How can a small helical protein grip a surface that mixes aromatic rings with charged groups? The rings offer area to bury, while charges give up water only reluctantly unless they find a partner. The target here is a DUF6933 domain-containing protein from Echinicola jeungdonensis. Every structure and effect described is a prediction, with no binding measurements behind it.

Target sequence: MKKIIIKGYFMANIYCTKKLEKLIGKKNMAANPSENLLGNWNANIFTFKQRKCLILVNEETYYSVLFLDVLKADILNFHHLFYERLIEQLTYDHIHFPHEYSPKILNDLQPIFLPTNNNRRILGVMNQFISDTVFHIDYFFEGKLADVDVSFINNKLTTDLVKALMVKGEGDTWTNGQPITAMKTKISECCHP

Starting binder, 63 residues: MLSKEEVEEKIEEMRELDKIAKKNPPGSPIENAAFSRIMYLYRILQSKNGFTAKEVFKMLKRR

Predicted complex (target, then binder):
Amino acid sequence: MKKIIIKGYFMANIYCTKKLEKLIGKKNMAANPSENLLGNWNANIFTFKQRKCLILVNEETYYSVLFLDVLKADILNFHHLFYERLIEQLTYDHIHFPHEYSPKILNDLQPIFLPTNNNRRILGVMNQFISDTVFHIDYFFEGKLADVDVSFINNKLTTDLVKALMVKGEGDTWTNGQPITAMKTKISECCHP
Amino acid sequence: MLSKEEVEEKIEEMRELDKIAKKNPPGSPIENAAFSRIMYLYRILQSKNGFTAKEVFKMLKRR
Repeated sequence: MKKIIIKGYFMANIYCTKKLEKLIGKKNMAANPSENLLGNWNANIFTFKQRKCLILVNEETYYSVLFLDVLKADILNFHHLFYERLIEQLTYDHIHFPHEYSPKILNDLQPIFLPTNNNRRILGVMNQFISDTVFHIDYFFEGKLADVDVSFINNKLTTDLVKALMVKGEGDTWTNGQPITAMKTKISECCHP
Repeated sequence: MLSKEEVEEKIEEMRELDKIAKKNPPGSPIENAAFSRIMYLYRILQSKNGFTAKEVFKMLKRR
């Protein structure tokens, strides 16, 4: 079965933690997941020096996308922020779509928020990534959030070793436990005819 | 839980790794390896003793 992209019908399913559900409110959430292109995501909100931050983690690749110093309004109208940060991070990480496909595909994805799916493995990894992010901001930028290069900090997460990816790889020479490698593979798989 | 002595040993190792990282170009293999070891030690301090990132960073920069 071929995966043909039909304009306007693919969603980015984003499963929320209970903390993020409270911020977004159930009226702004979908009841059921929809067909997606890049797999499902989990999201959580955290605070750094009284500023709201968001992290998304892909359930299949463990690829993360950080959103630092965001407003609730931007989260409630998430399409633009999601598209810009995802493409920015993929570009920073040198993850390119095949020549025949355009980053416009990402612009056509519609993010939807869903209640938690209680994926304990992802939730654990996401919480560690949040803790690591806080340490990275202090270490590299002296805690000065306004000075942070978000793509640089995010890359520390996407190039880190994730135990679940090492087990999934079963010693495969293409999989070394890094989310960045898994995401390159996922995008390659999604884009071939 | 790590003892006070074990915590101080790990903090001192992190300080030495920080010196190594700072003597090398940003993004170089040596800087990356030193920082990866720092993160490993941070995660041990966090998991074993419940230290926050702020607490560990503060201990790392003390003296």

All swaps are in the binder. Each variant is built on and compared with the baseline, the best design so far.

## Variant 1

Problem: What does R43E+A53P do, in helices 2 and 3 respectively?

Solution: The pair is predicted to be severely damaging, leaving no reliable binding pose. R43 forms salt bridges with target D132 and D160, which glutamate would likely repel. A53 rests against target V134 and F135, and proline may distort its helix. Either swap could be responsible.

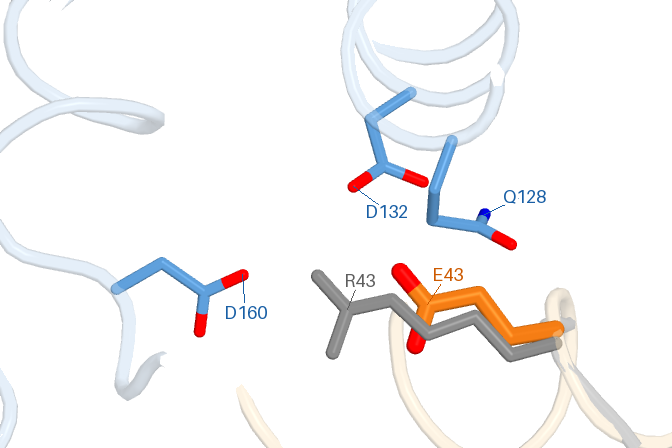
R43E is overlaid on the earlier pose near target Q128, D132 and D160, with the old side chain gray, the new orange and target residues blue. Here and below, any dashes link polar atoms that lie close in one sampled model; the text counts only contacts that most of the models share.

## Variant 2

Problem: How does D18S+K54R, in helices 1 and 3, fare?

Solution: The modelled interface improves, and this becomes the baseline. Serine keeps the hydrogen bond that D18 makes to target Y139. Where K54 only grazes target D138, the longer arginine forms a salt bridge. That may help, though neither swap is tested alone.

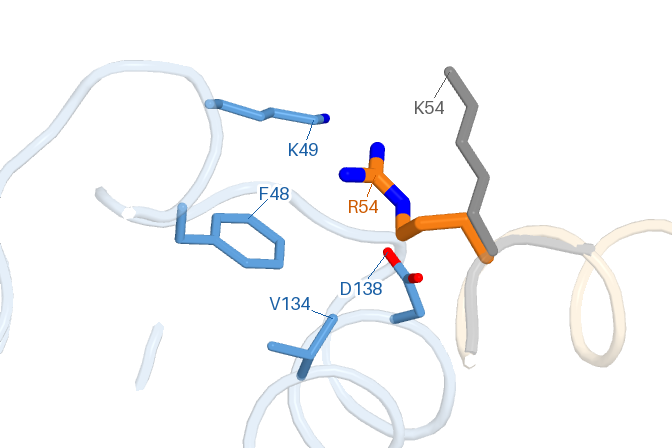
K54R is shown with target F48, K49, V134 and D138.

## Variant 3

Problem: What follows from F35M+R43Y+Q46E, all in helix 2?

Solution: This variant is predicted to bind far more weakly, and no trustworthy pose emerges. It removes the F35 ring from among target H136, Y139 and F140, along with the charge R43 needs for its salt bridges. It also makes Q46, which hydrogen-bonds to target Q128 and S131, acidic. The effects cannot be separated.

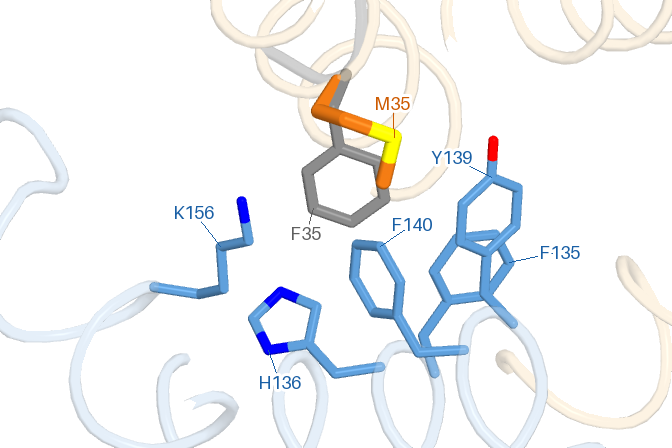
F35M is overlaid on the earlier pose by target F135, H136, Y139, F140 and K156.

## Variant 4

Problem: What does M39L do by itself in helix 2?

Solution: The modelled interface deteriorates sharply. Methionine lies across target D132, F135 and H136, whereas leucine keeps only H136, although binder M14 now reaches target F135. The shorter, branched side chain seems to fit poorly in these surroundings.

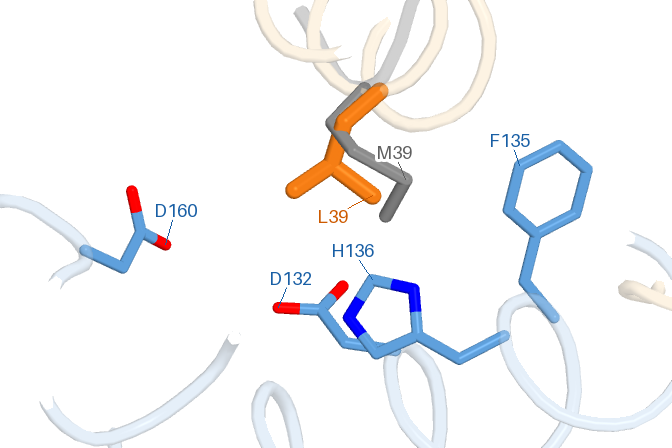
M39L is shown with target D132, F135, H136 and D160.

## Variant 5

Problem: How does I38Q+Q46L+V56A, spanning helices 2 and 3, compare?

Solution: It is predicted to be highly damaging, with no dependable pose. I38 covers target F135 and Y139, and V56 also meets F135. Making one polar and the other smaller plausibly weakens this hydrophobic cluster, while leucine cannot make the hydrogen bonds of Q46.

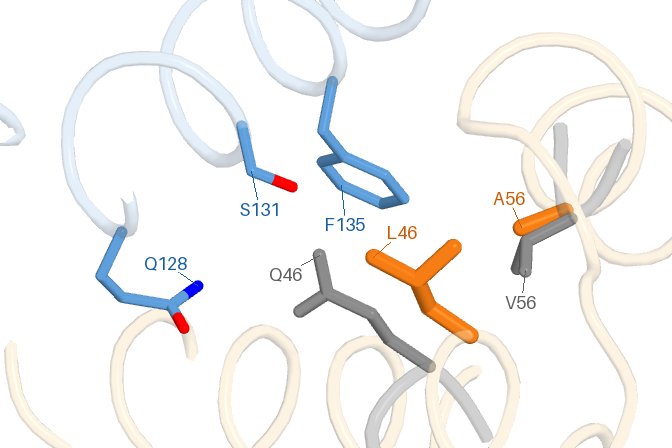
Q46L and V56A are shown with target Q128, S131 and F135.

## Variant 6

Problem: What happens with Q46H alone in helix 2?

Solution: The variant is predicted to bind more weakly. Glutamine hydrogen-bonds to target Q128 and S131, but histidine only brushes them, perhaps because its ring is less adaptable. Binder L60 also leaves target Y139, while binder M14 gains contact with target F135.

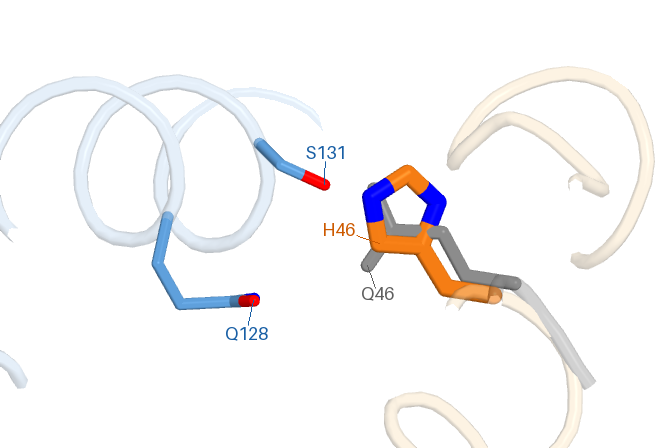
Q46H is shown beside target Q128 and S131.

## Variant 7

Problem: What is the effect of Y42M+F57N, in helices 2 and 3?

Solution: The modelled interface deteriorates badly, and the pose becomes uncertain. Y42 hydrogen-bonds to target S131 and leans on F135, while F57 lies against target D138 and Y139. Losing both rings probably sacrifices buried surface, and methionine lacks tyrosine's hydroxyl.

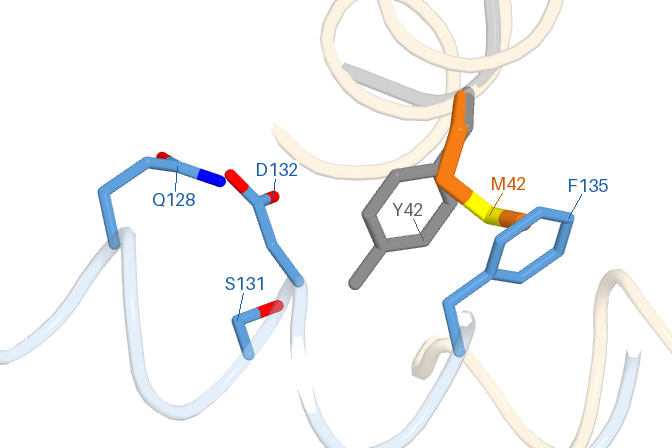
Y42M is overlaid on the earlier pose near target Q128, S131, D132 and F135.

## Variant 8

Problem: Where does I38T+Q46W+V56H lead, across helices 2 and 3?

Solution: Much weaker binding is predicted, without a credible pose. Threonine and histidine bring polar groups to the hydrophobic positions facing target F135. Tryptophan may also crowd target Q128 and S131, the partners of Q46.

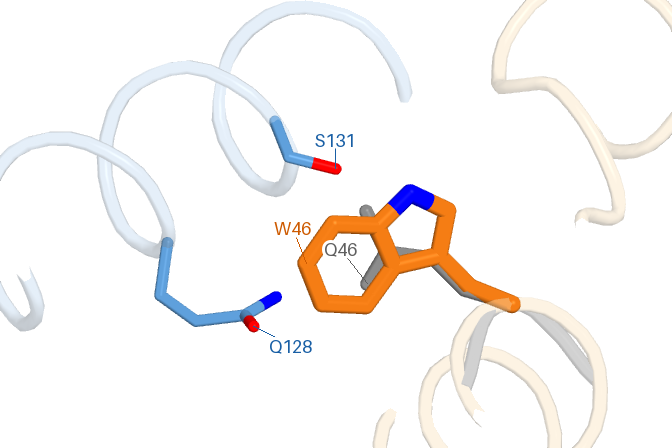
Q46W is overlaid on the earlier pose beside target Q128 and S131.

## Variant 9

Problem: What comes of M39W+F57L, in helices 2 and 3?

Solution: These swaps are predicted to be very damaging, and no pose can be trusted. Tryptophan may be too bulky for the place M39 fills against target D132, F135 and H136. Leucine also replaces the ring beside target D138 and Y139, so the cause stays open.

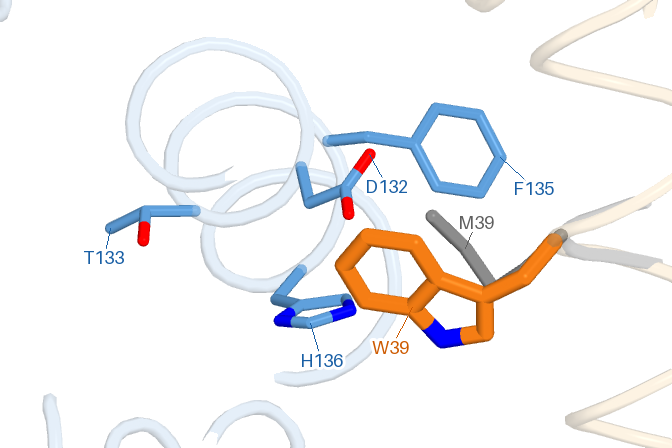
M39W is overlaid on the earlier pose by target D132, T133, F135 and H136.

## Variant 10

Problem: How does the interface respond to S18E+A53Y, in helices 1 and 3?

Solution: In the model it deteriorates greatly. E18 keeps the hydrogen bond to target Y139 and also leans on its ring. Y53 retains target V134 and hydrogen-bonds to D138, but loses alanine's contact with F135. Binder N32 gains target N155, K156 and T159, yet binder I38 leaves target F135 and Y139, and binder F35 leaves target H136. The larger side chains may shift the binder off the aromatic patch.

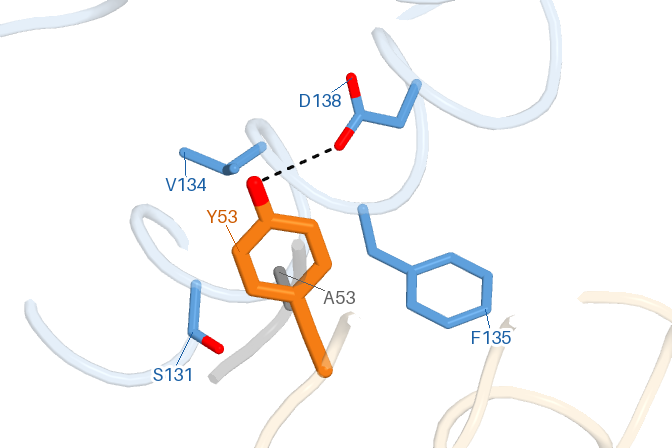
A53Y is shown with target S131, V134, F135 and D138.

## Variant 11

Problem: What does A21V+M39L+F57V do, with a swap in each helix?

Solution: It is predicted to bind more tightly and becomes the baseline. V21 skims target F140 as well as Y139. V57 keeps target D138 and Y139 and adds F135, and L39 now holds all of methionine's partners, target D132, F135 and H136. Elsewhere, binder F35 gains target F135, binder N32 hydrogen-bonds to target K156, and binder R43 settles against target Q128, while binder Q46 loses its bond to Q128.

Since M39L alone is predicted to be damaging, the accompanying swaps probably let leucine seat differently.

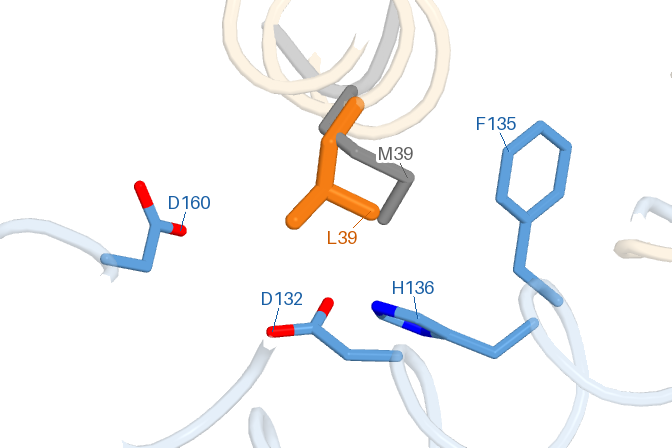
M39L is shown among target D132, F135, H136 and D160.

## Variant 12

Problem: What does Q46H do in helix 2 of this baseline?

Solution: Here the swap is predicted to be advantageous, and it is carried forward. The hydrogen bond from Q46 to target S131 gives way to a faint contact. With the bond to target Q128 already gone, there may be less to lose than in variant 6, but the contacts do not explain the gain.

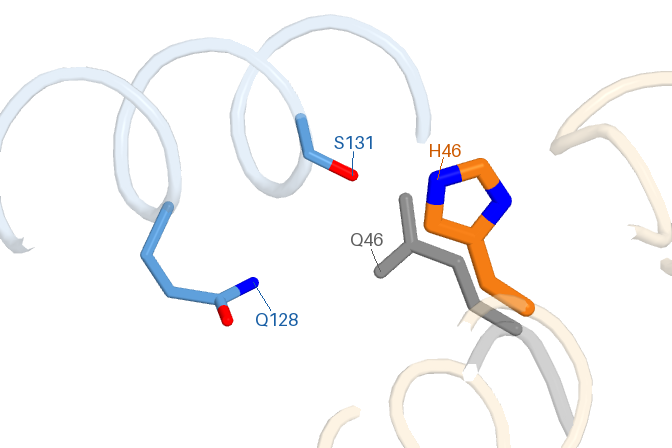
Q46H is shown near target Q128 and S131.

## Variant 13

Problem: How does R37Q+R54E, in helices 2 and 3, turn out?

Solution: The pair is predicted to be tolerated, with little change, so the baseline stays. Position 37 has no lasting target contact before or after. In this baseline, R54 sits near the similarly charged target K49 and holds target D138 through a backbone hydrogen bond. Glutamate keeps that bond, which may be why reversing the charge matters little.

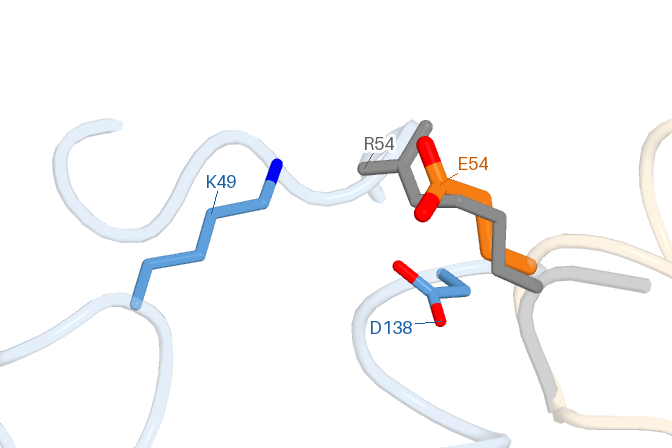
R54E is shown with target K49 and D138.

## Variant 14

Problem: What results from R43K+V56A+L60W, in helices 2 and 3?

Solution: The variant is predicted to bind much more weakly, with no convincing pose. Lysine keeps the charge but may not span target D132 and D160 as arginine does. Alanine offers target F135 less surface, and tryptophan may crowd target Y139, where L60 rests. Any of these could contribute.

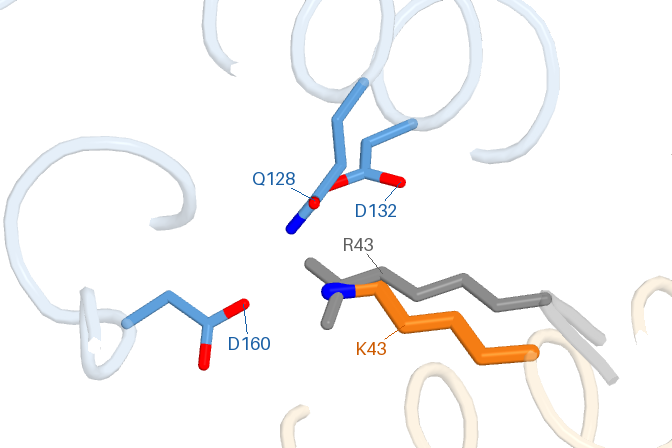
R43K is shown with target Q128, D132 and D160.

## Variant 15

Problem: What happens with S18T+L39M+L60E, one swap per helix?

Solution: The modelled interface deteriorates steeply. T18 keeps the hydrogen bond to target Y139 and E60 adds one, both touching the ring, while binder M14 gains target F135 and Y139. However, M39 lacks leucine's contact with target H136, binder F35 loses target F135 and Y139, and binder R54 loses its backbone bond to target D138. The new contacts apparently cannot offset the disturbed center.

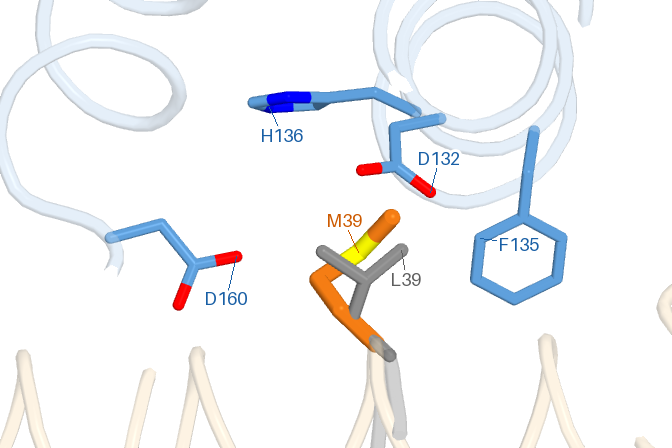
L39M is shown with target D132, F135, H136 and D160.

## What this target wants

The best design is variant 12, carrying D18S+A21V+M39L+Q46H+K54R+F57V. It has a confidently modelled interface and is predicted to bind far more tightly than the starting binder.

Final sequence: MLSKEEVEEKIEEMRELSKIVKKNPPGSPIENAAFSRILYLYRILHSKNGFTAREVVKMLKRR

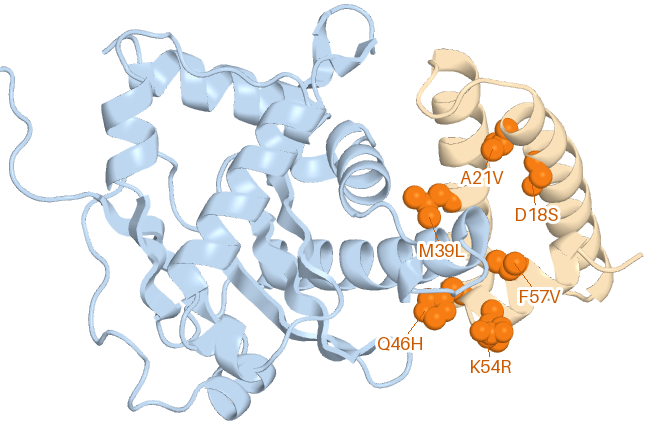
The final complex shows the target in pale blue and the binder in pale orange, with side chains that differ from the start as orange spheres.

The predictions favor close hydrophobic cover for target F135 and Y139, with neighboring V134, H136 and F140. The binder supplies it through aromatic F35 and Y42, aliphatic I38, L39, V56, V57 and L60, and small A53. Around that patch, they favor binder R43 between target D132 and D160, and a small hydrogen-bonding S18 beside target Y139. In the final model, binder E31 and N32 also engage target K156, and binder S36 bonds to target D160.

Binder positions 37 and 54 appear permissive, while the preferred residues at 39 and 46 depend on the rest of the design. The predictions disfavor replacing R43, adding bulk at 39, 53 or 60, and putting polar groups at 38, 56, 57 or 60, although each of these warnings rests on combined swaps.